The starting design is a 63-residue minibinder that lays a helix and a strand against its target, an acyl-CoA thioesterase from Streptomyces.

Target sequence: MSPNEPSPNEYSPDEASSGPPSSTDGPASRPPLGEPPSGPYSVDRLIRFQHCDPAGIVFYPQYLFMLNEVLEDWFEEHLGIDYAGMFTTRRIGIPTIRLECDFVGPSRVGDRVRFSLDLRRIGKSSFELHYLCAGVEKSDVRVRMRAVLVFMSLTSHTSVPVPEDIRAAMERCLNPATDPSADGAR

Starting binder: GVLPVRMAIDEENPDPDAVIVRALELHADQVPDRSEPRRFVAETPMIGGRPVSLRARFEPLPR

A model of the two together, with the target as the first chain:
């Protein structure tokens, strides 16, 4: 069995915009200061031998595969959207059109890491995700990634608007208590 | 290594995400010391609603 072919992989959080000054993020009507507006989705993973080169250090493309699994889990678990059905029945894909991925420090076989995913923005046909991978024990950053993905028809091979059911689910992940657009047209 | 890469997205390589992974694989295979921080950047321009090519590079990760 070939468990982990490189899947379309997505996205880095915010680290190109680079650790916003802690003083300005998350005004707070609202969630505690410093929390993401919708609360991050996170999963813990064990770094396994299959992720690593012979030196026992994660090979960079394996992070993209693991982050794609997190994206698919997020669709299923957090959005309630059947990811496989989106591709197979609805014929809609979400290819990545922009990616920044910071490889900050190595992960080694046996490490426990936490992947966090945050939805930052929804456009007409696109959305932006920020990811973080940190060691569970010390919260030391291993990877930051920001990705912009676009909804695309697998039949016409052109972009399509975010489907209405998916948009509704994604909007629930944005923090409505602090989102200025929820108060009115901005 | 660190040099920019351009890759076509076409009938033989139609999936932008697979092209991104391939670009990262090519760069990663040429990097001997993975303990150094690095930034990988990839961008796919859209023309007529279609992705057409990939531009990708490694950069030093700034402080």
């Amino acid at each position: 069995m070939s468990p982990n072919e490189p899947s379309p992989n997505e996205y880095s959080p915010d680290e190109a915009s680079s650790g916003p000054p802690s003083s300005t993020d998350g005004p707070a009507s609202r969630p505690p200061l410093g929390e993401p507006p919708s609360g991050p989705y996170s999963v813990d993973r064990l770094i396994r031998f299959q992720h690593c080169d012979p030196a026992g250090i994660v090979f960079y493309p394996q992070y993209l595969f693991m982050l794609n699994e997190v994206l698919e889990d997020w669709f299923e678990e957090h959005l309630g959207i059947d990811y496989a059905g989106m591709f197979t029945t609805r014929r809609i894909g979400i290819p990545t059109i922009r990616l920044e991925c910071d490889f900050v420090g190595p992960s080694r076989v046996g490490d426990r890491v936490r992947f966090s995913l945050d939805l930052r923005r929804i456009g007409k046909s696109s959305f932006e995700l920020h990811y973080l991978c940190a060691g569970v024990e010390k919260s030391d950053v291993r990877v930051r990634m920001r990705a912009v993905l676009v909804f695309m028809s697998l039949t016409s091979h052109t972009s399509v608007p975010v489907p209405e059911d998916i948009r509704a689910a994604m909007e629930r992940c944005l923090n409505p208590a602090t989102d200025p657009s929820a108060d009115g047209a901005r | 290594g660190v040099l920019p890469v351009r890759m076509a997205i076409d009938e033989e390589n139609p999936d932008p995400d697979a092209v991104i992974v391939r670009a990262l694989e090519l760069h990663a295979d040429q990097v001997p010391d993975r303990s150094e921080p690095r930034r990988f950047v990839a961008e796919t321009p859209m023309i007529g609603g279609r992705p057409v090519s990939l531009r990708a590079r490694f950069e030093p990760l700034p402080r």

The binder's second strand, R38 to T44, pairs with the target strand running from I97 to F103. The binder's helix runs from target P95 and T96 across a largely nonpolar patch around Y60, P61, L64 and F65, while a binder loop reaches target M152 and S156 to S159. All structures and binding outcomes here are predictions from modeled complexes, not measurements. Each step mutates the parent sequence, meaning the best design so far, and is judged against it.

We begin with R34->P. This binder loop arginine rests against target Y60 and D53, forming a salt bridge with the latter. The mutant is predicted to be a stronger hit and becomes the parent sequence. The salt bridge is gone, but the P34 backbone hydrogen-bonds to Y60, and binder S35 now meets target P106. Proline restricts backbone motion, so it may hold the loop in a useful shape.

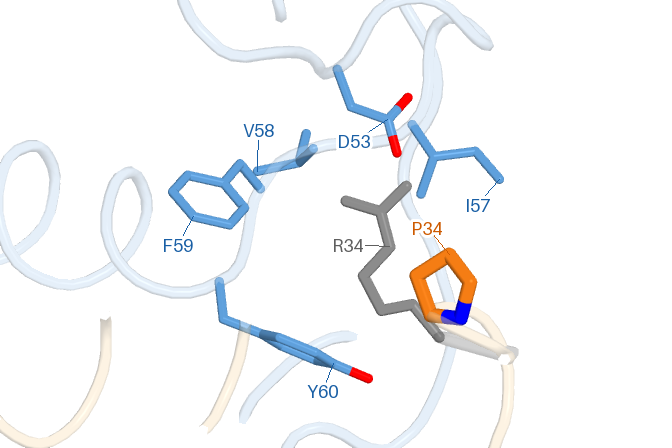
R34->P near target D53 and Y60, with the old side chain gray, the new one orange and target residues blue. Dashes in these pictures mark polar contacts in a single prediction; the description keeps to bonds found in a majority of the models.

The next step combines R6->E and T44->V. Binder R6, in the first strand, has no lasting target contact, while T44 pairs with and packs against target I97. The variant shows improved predicted binding, and both mutations are carried forward. E6 also stays clear of the target, and V44 keeps threonine's contacts, though binder M46 loses target V150. Swapping a hydroxyl for a methyl plausibly suits the nonpolar I97, but neither mutation can be credited separately.

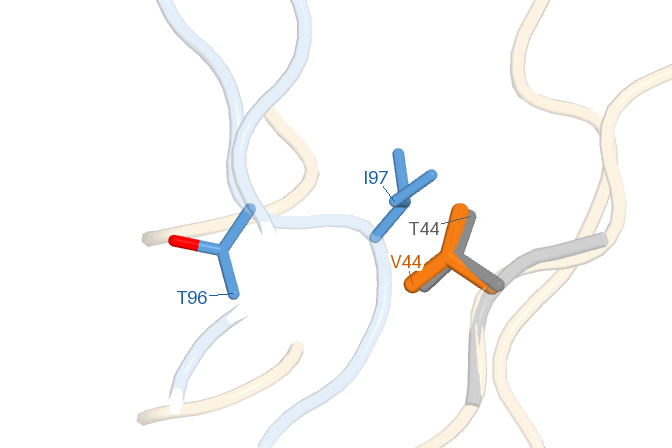
T44->V beside target T96 and I97.

Now consider L24->E, in the binder helix, where leucine nestles among target Y60, P61, L64 and F103. This variant may well bind far less tightly than the parent sequence, according to the prediction. No reliable bound arrangement emerges, probably because burying a carboxylate among nonpolar groups is costly.

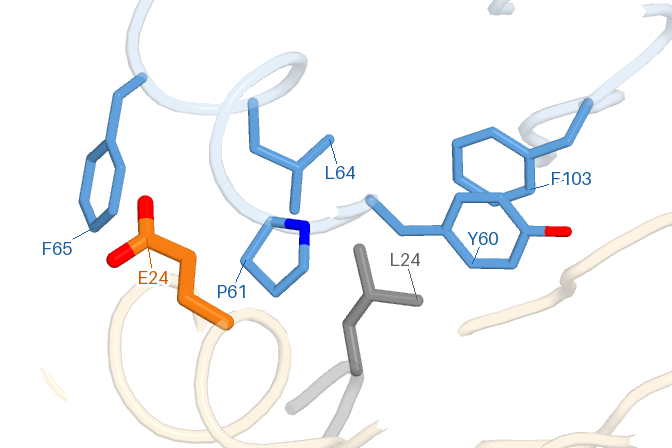
L24->E laid onto the parent's pose, among target Y60, P61, L64 and F103.

P37->R and A42->D come together. Binder P37 leans on target V104 from a loop, and A42 pairs its backbone with target L99. The result is a comparable predicted hit, so the parent stays. R37 hydrogen-bonds to the V104 backbone, and D42 keeps the pairing while adding packing and a hydrogen bond to L99. Other contacts fade, including binder D17's packing on target T96, so gains and losses may cancel.

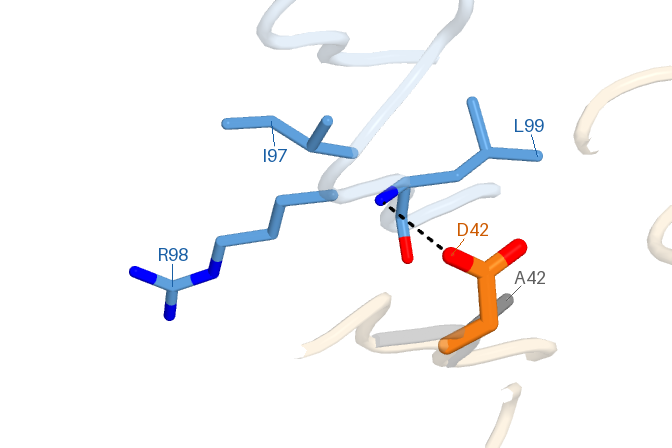
A42->D alongside target I97, R98 and L99.

A8->H changes a residue in the binder's first strand that makes no persistent contact with the target. Predicted binding is reduced. Histidine makes no such contact either, so the interface offers no explanation; the larger side chain might disturb the binder's own fold.

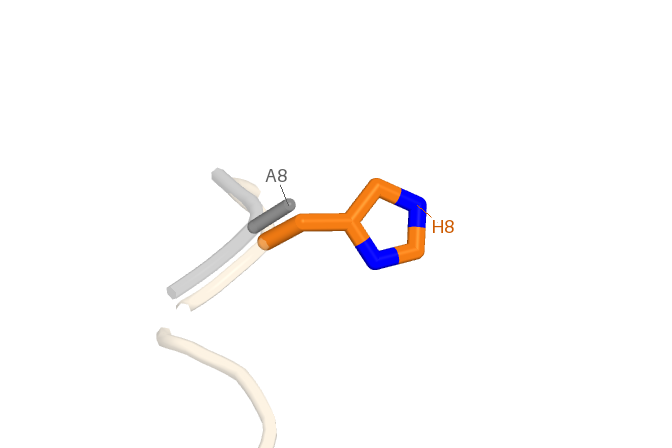
A8->H, with no target residue close enough to draw.

With F58->H we move to the binder's third strand, where phenylalanine lies against target Y60. The model suggests this variant binds less tightly. H58 loses that contact, and binder R57 ends up near the like-charged target R98. The smaller, more polar ring is probably a poorer partner for tyrosine.

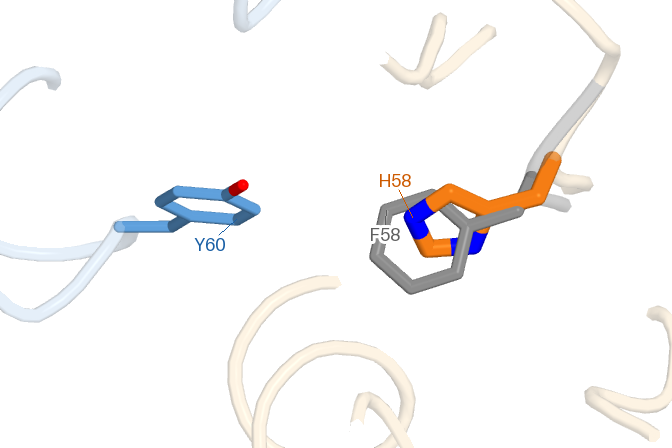
F58->H near target Y60.

E43->V replaces a glutamate in the pairing strand that packs and forms a salt bridge with target R98. The mutant is predicted to be a comparable hit and is not adopted. Valine only grazes target I97 and R98. The salt bridge may be worth little, as exposed ones often are, or valine's preference for strands may compensate.

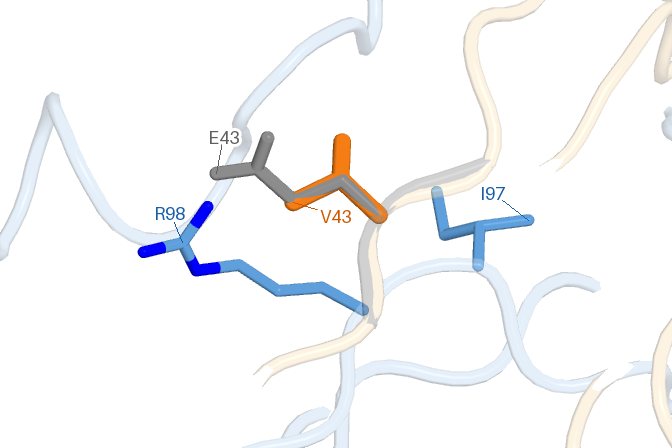
E43->V near target I97 and R98, with the old binder laid onto the new pose.

V44->F alters the neighboring binder residue, which pairs with and packs against target I97. Predicted binding falls sharply. Phenylalanine retains both interactions, while the distant binder R38 loses target Y60. The local contacts do not explain the drop, but a bulky ring may fit poorly where the compact, beta-branched threonine and valine sit well.

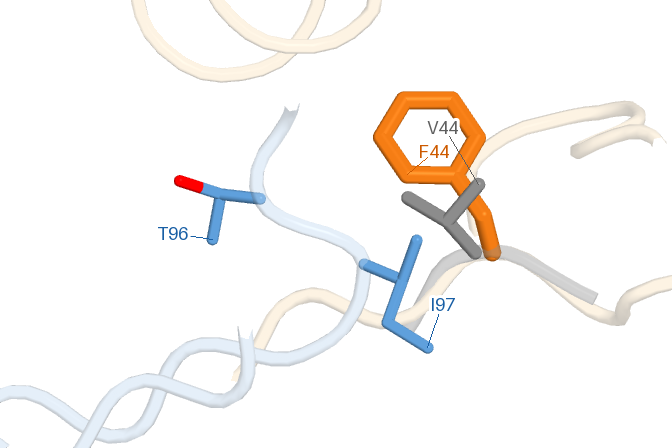
V44->F beside target T96 and I97, with the old binder laid onto the new pose.

Next is D17->E in the binder helix. The aspartate touches target P95 and T96 and hydrogen-bonds to both the side chain and backbone of T96. This variant is expected to bind less tightly. Glutamate keeps the hydrogen bonds but loses the packing, suggesting that its extra methylene makes the fit less snug.

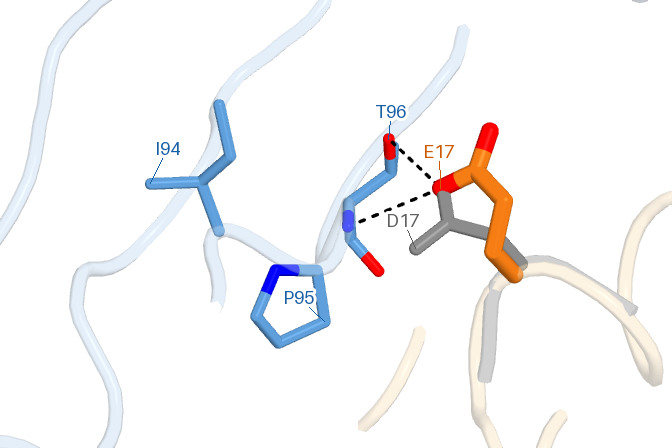
D17->E near target I94, P95 and T96.

Another step joins A42->N, at the binder's backbone pairing with target L99, to F58->M, at its contact with target Y60. Together they give a weaker predicted hit. N42 keeps the pairing and packs on L99, and M58 reaches target Y60 and F103. Binder R39 gains a salt bridge to target E100 as V41 loses its contact there. Losing the aromatic ring may matter, as with histidine, but the two mutations cannot be disentangled.

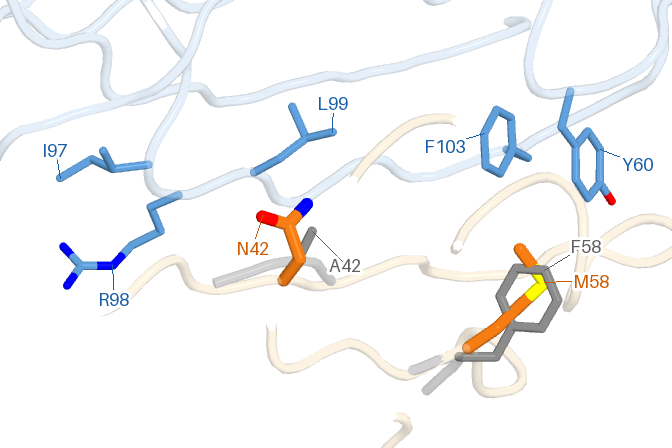
A42->N and F58->M with target Y60, L99 and F103.

L61->I changes a binder loop residue resting on target D102 and V104. Predicted binding is essentially unchanged, and the parent stands. Isoleucine keeps D102 but lets go of V104, while binder R39 now packs on D102. This peripheral site seems to tolerate either shape.

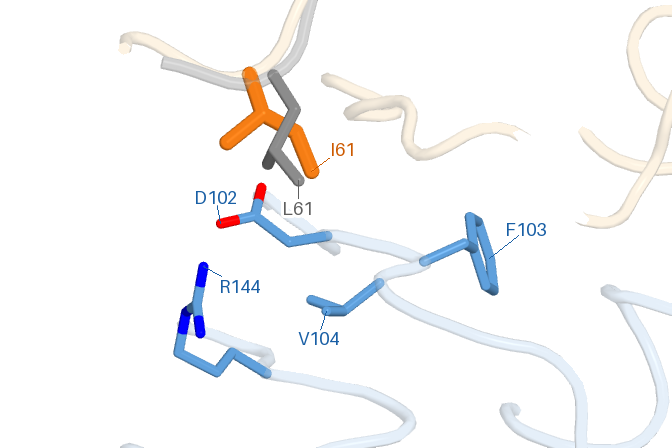
L61->I near target D102, F103 and V104.

In V31->P, the original binder loop residue only brushes target Y60. The variant is predicted to bind less tightly. Proline finds target I57, but the contacts of binder P34 with Y60 and S35 with P106 disappear. Added rigidity here may bend the loop away from the shape that P34 supports.

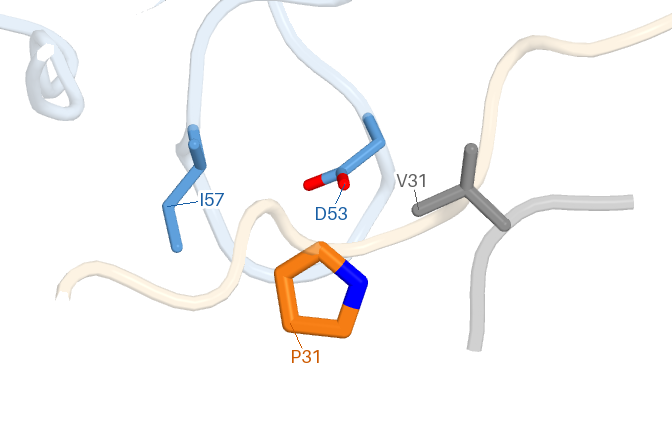
V31->P near target D53 and I57, with the old binder laid onto the new pose.

D17->V returns to the binder aspartate that hydrogen-bonds to target T96. The mutant is a far weaker predicted hit. Valine cannot make those side-chain bonds and only skims target L64, N68 and T96. Binder I20 also loses T96, and L24 loses target Y60 and L64, which suggests that the aspartate helps position the whole helix.

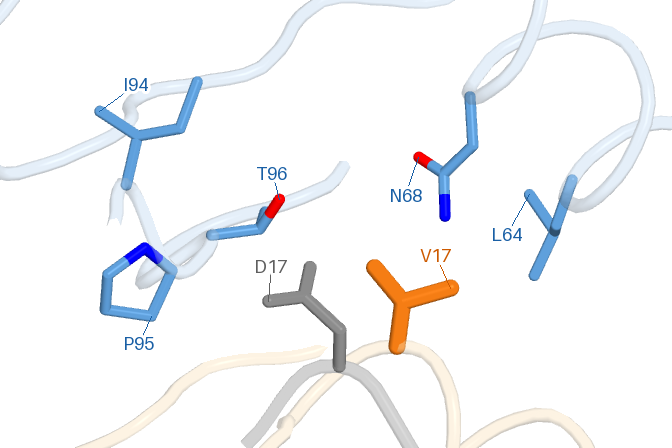
D17->V near target L64, N68, P95 and T96.

Now pair L24->V with P37->V. The binder's leucine contacts target Y60, P61, L64 and F103, and its proline contacts target V104. Predicted binding is greatly reduced. V37 still meets V104, but V24 no longer reaches F103, and binder F58 loses Y60. Valine is shorter than leucine and less suited to helices, making position 24 the likelier cause, although this step does not isolate it.

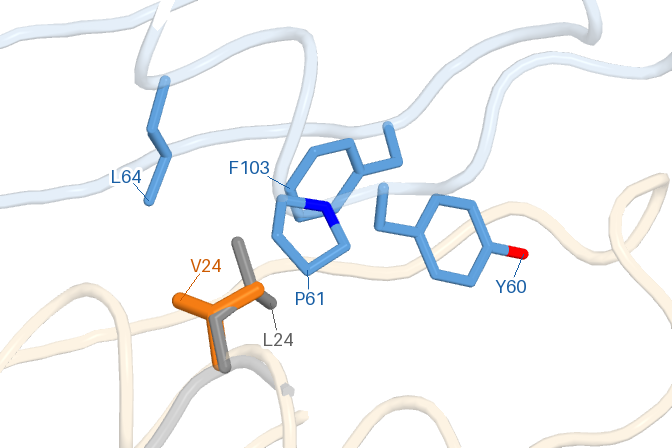
L24->V among target Y60, P61, L64 and F103.

F40->K falls within the pairing strand, where the binder's phenylalanine packs against target L99 and shares backbone hydrogen bonds with C101. The variant is expected to bind far less tightly, and its position on the target becomes uncertain. Lysine could in principle make the same backbone bonds, so the likely problem is a charge replacing nonpolar packing.

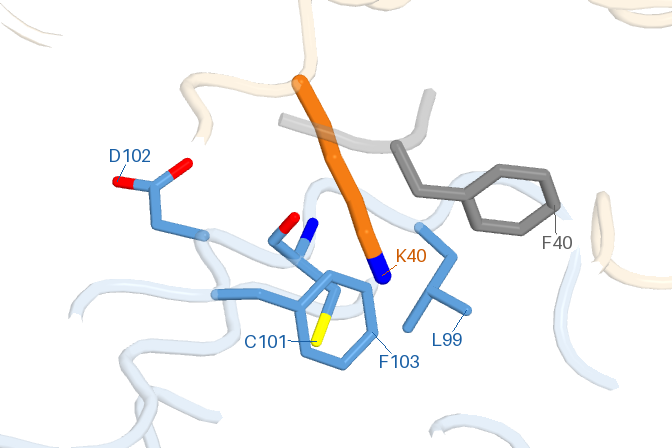
F40->K laid onto the parent's pose, near target L99, C101 and F103.

L26->I changes a binder helix residue with no sustained target contact. The mutant is a stronger predicted hit and becomes the parent sequence. Isoleucine also stays off the target. The backbone of binder E36 gains a hydrogen bond to target Y60, while R38 loses Y60 and D17 loses its packing on target T96. These shifts do not clearly explain the gain, which may arise from packing within the binder.

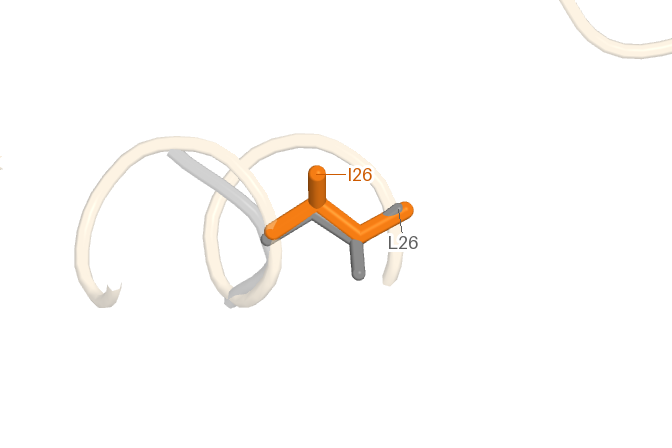
L26->I, with no target residue close enough to draw.

The best design overall therefore carries R6->E, L26->I, R34->P and T44->V. It is predicted to bind far better than the starting design, with a confidently modeled interface.

Final binder: GVLPVEMAIDEENPDPDAVIVRALEIHADQVPDPSEPRRFVAEVPMIGGRPVSLRARFEPLPR

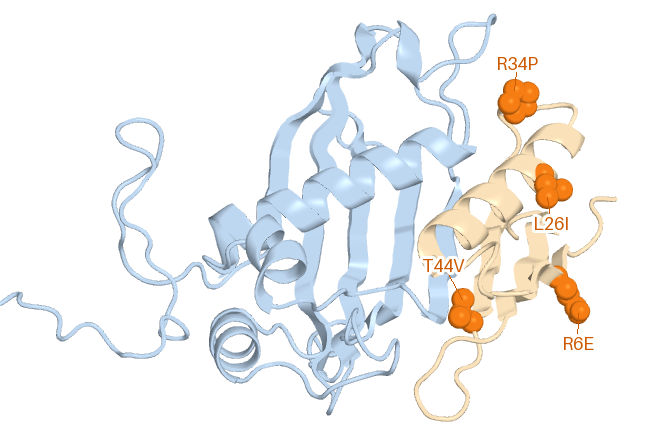
The final complex, with the target pale blue, the binder pale orange and side chains that differ from the start as orange spheres.

What does this target want? The predictions favor a binder strand paired with target I97 to F103, carrying a large nonpolar residue such as phenylalanine at position 40 against L99 and a compact, branched one at 44 against I97. In the binder helix, they favor aspartate at 17 to hydrogen-bond with target T96, and leucine at 24 to fill the patch formed by target Y60, P61, L64 and F103. Target Y60 also appears best served by phenylalanine at binder position 58 and by backbone hydrogen bonds from a loop with proline at 34. Salt bridges to target D53 and R98 look dispensable.

The same predictions argue against charge at binder positions 24 and 40, a bulky ring at 44, a longer or nonpolar side chain at 17, histidine at 58 and proline at 31. Positions away from the target deserve care too, since the models favor alanine over histidine at 8 and isoleucine over leucine at 26.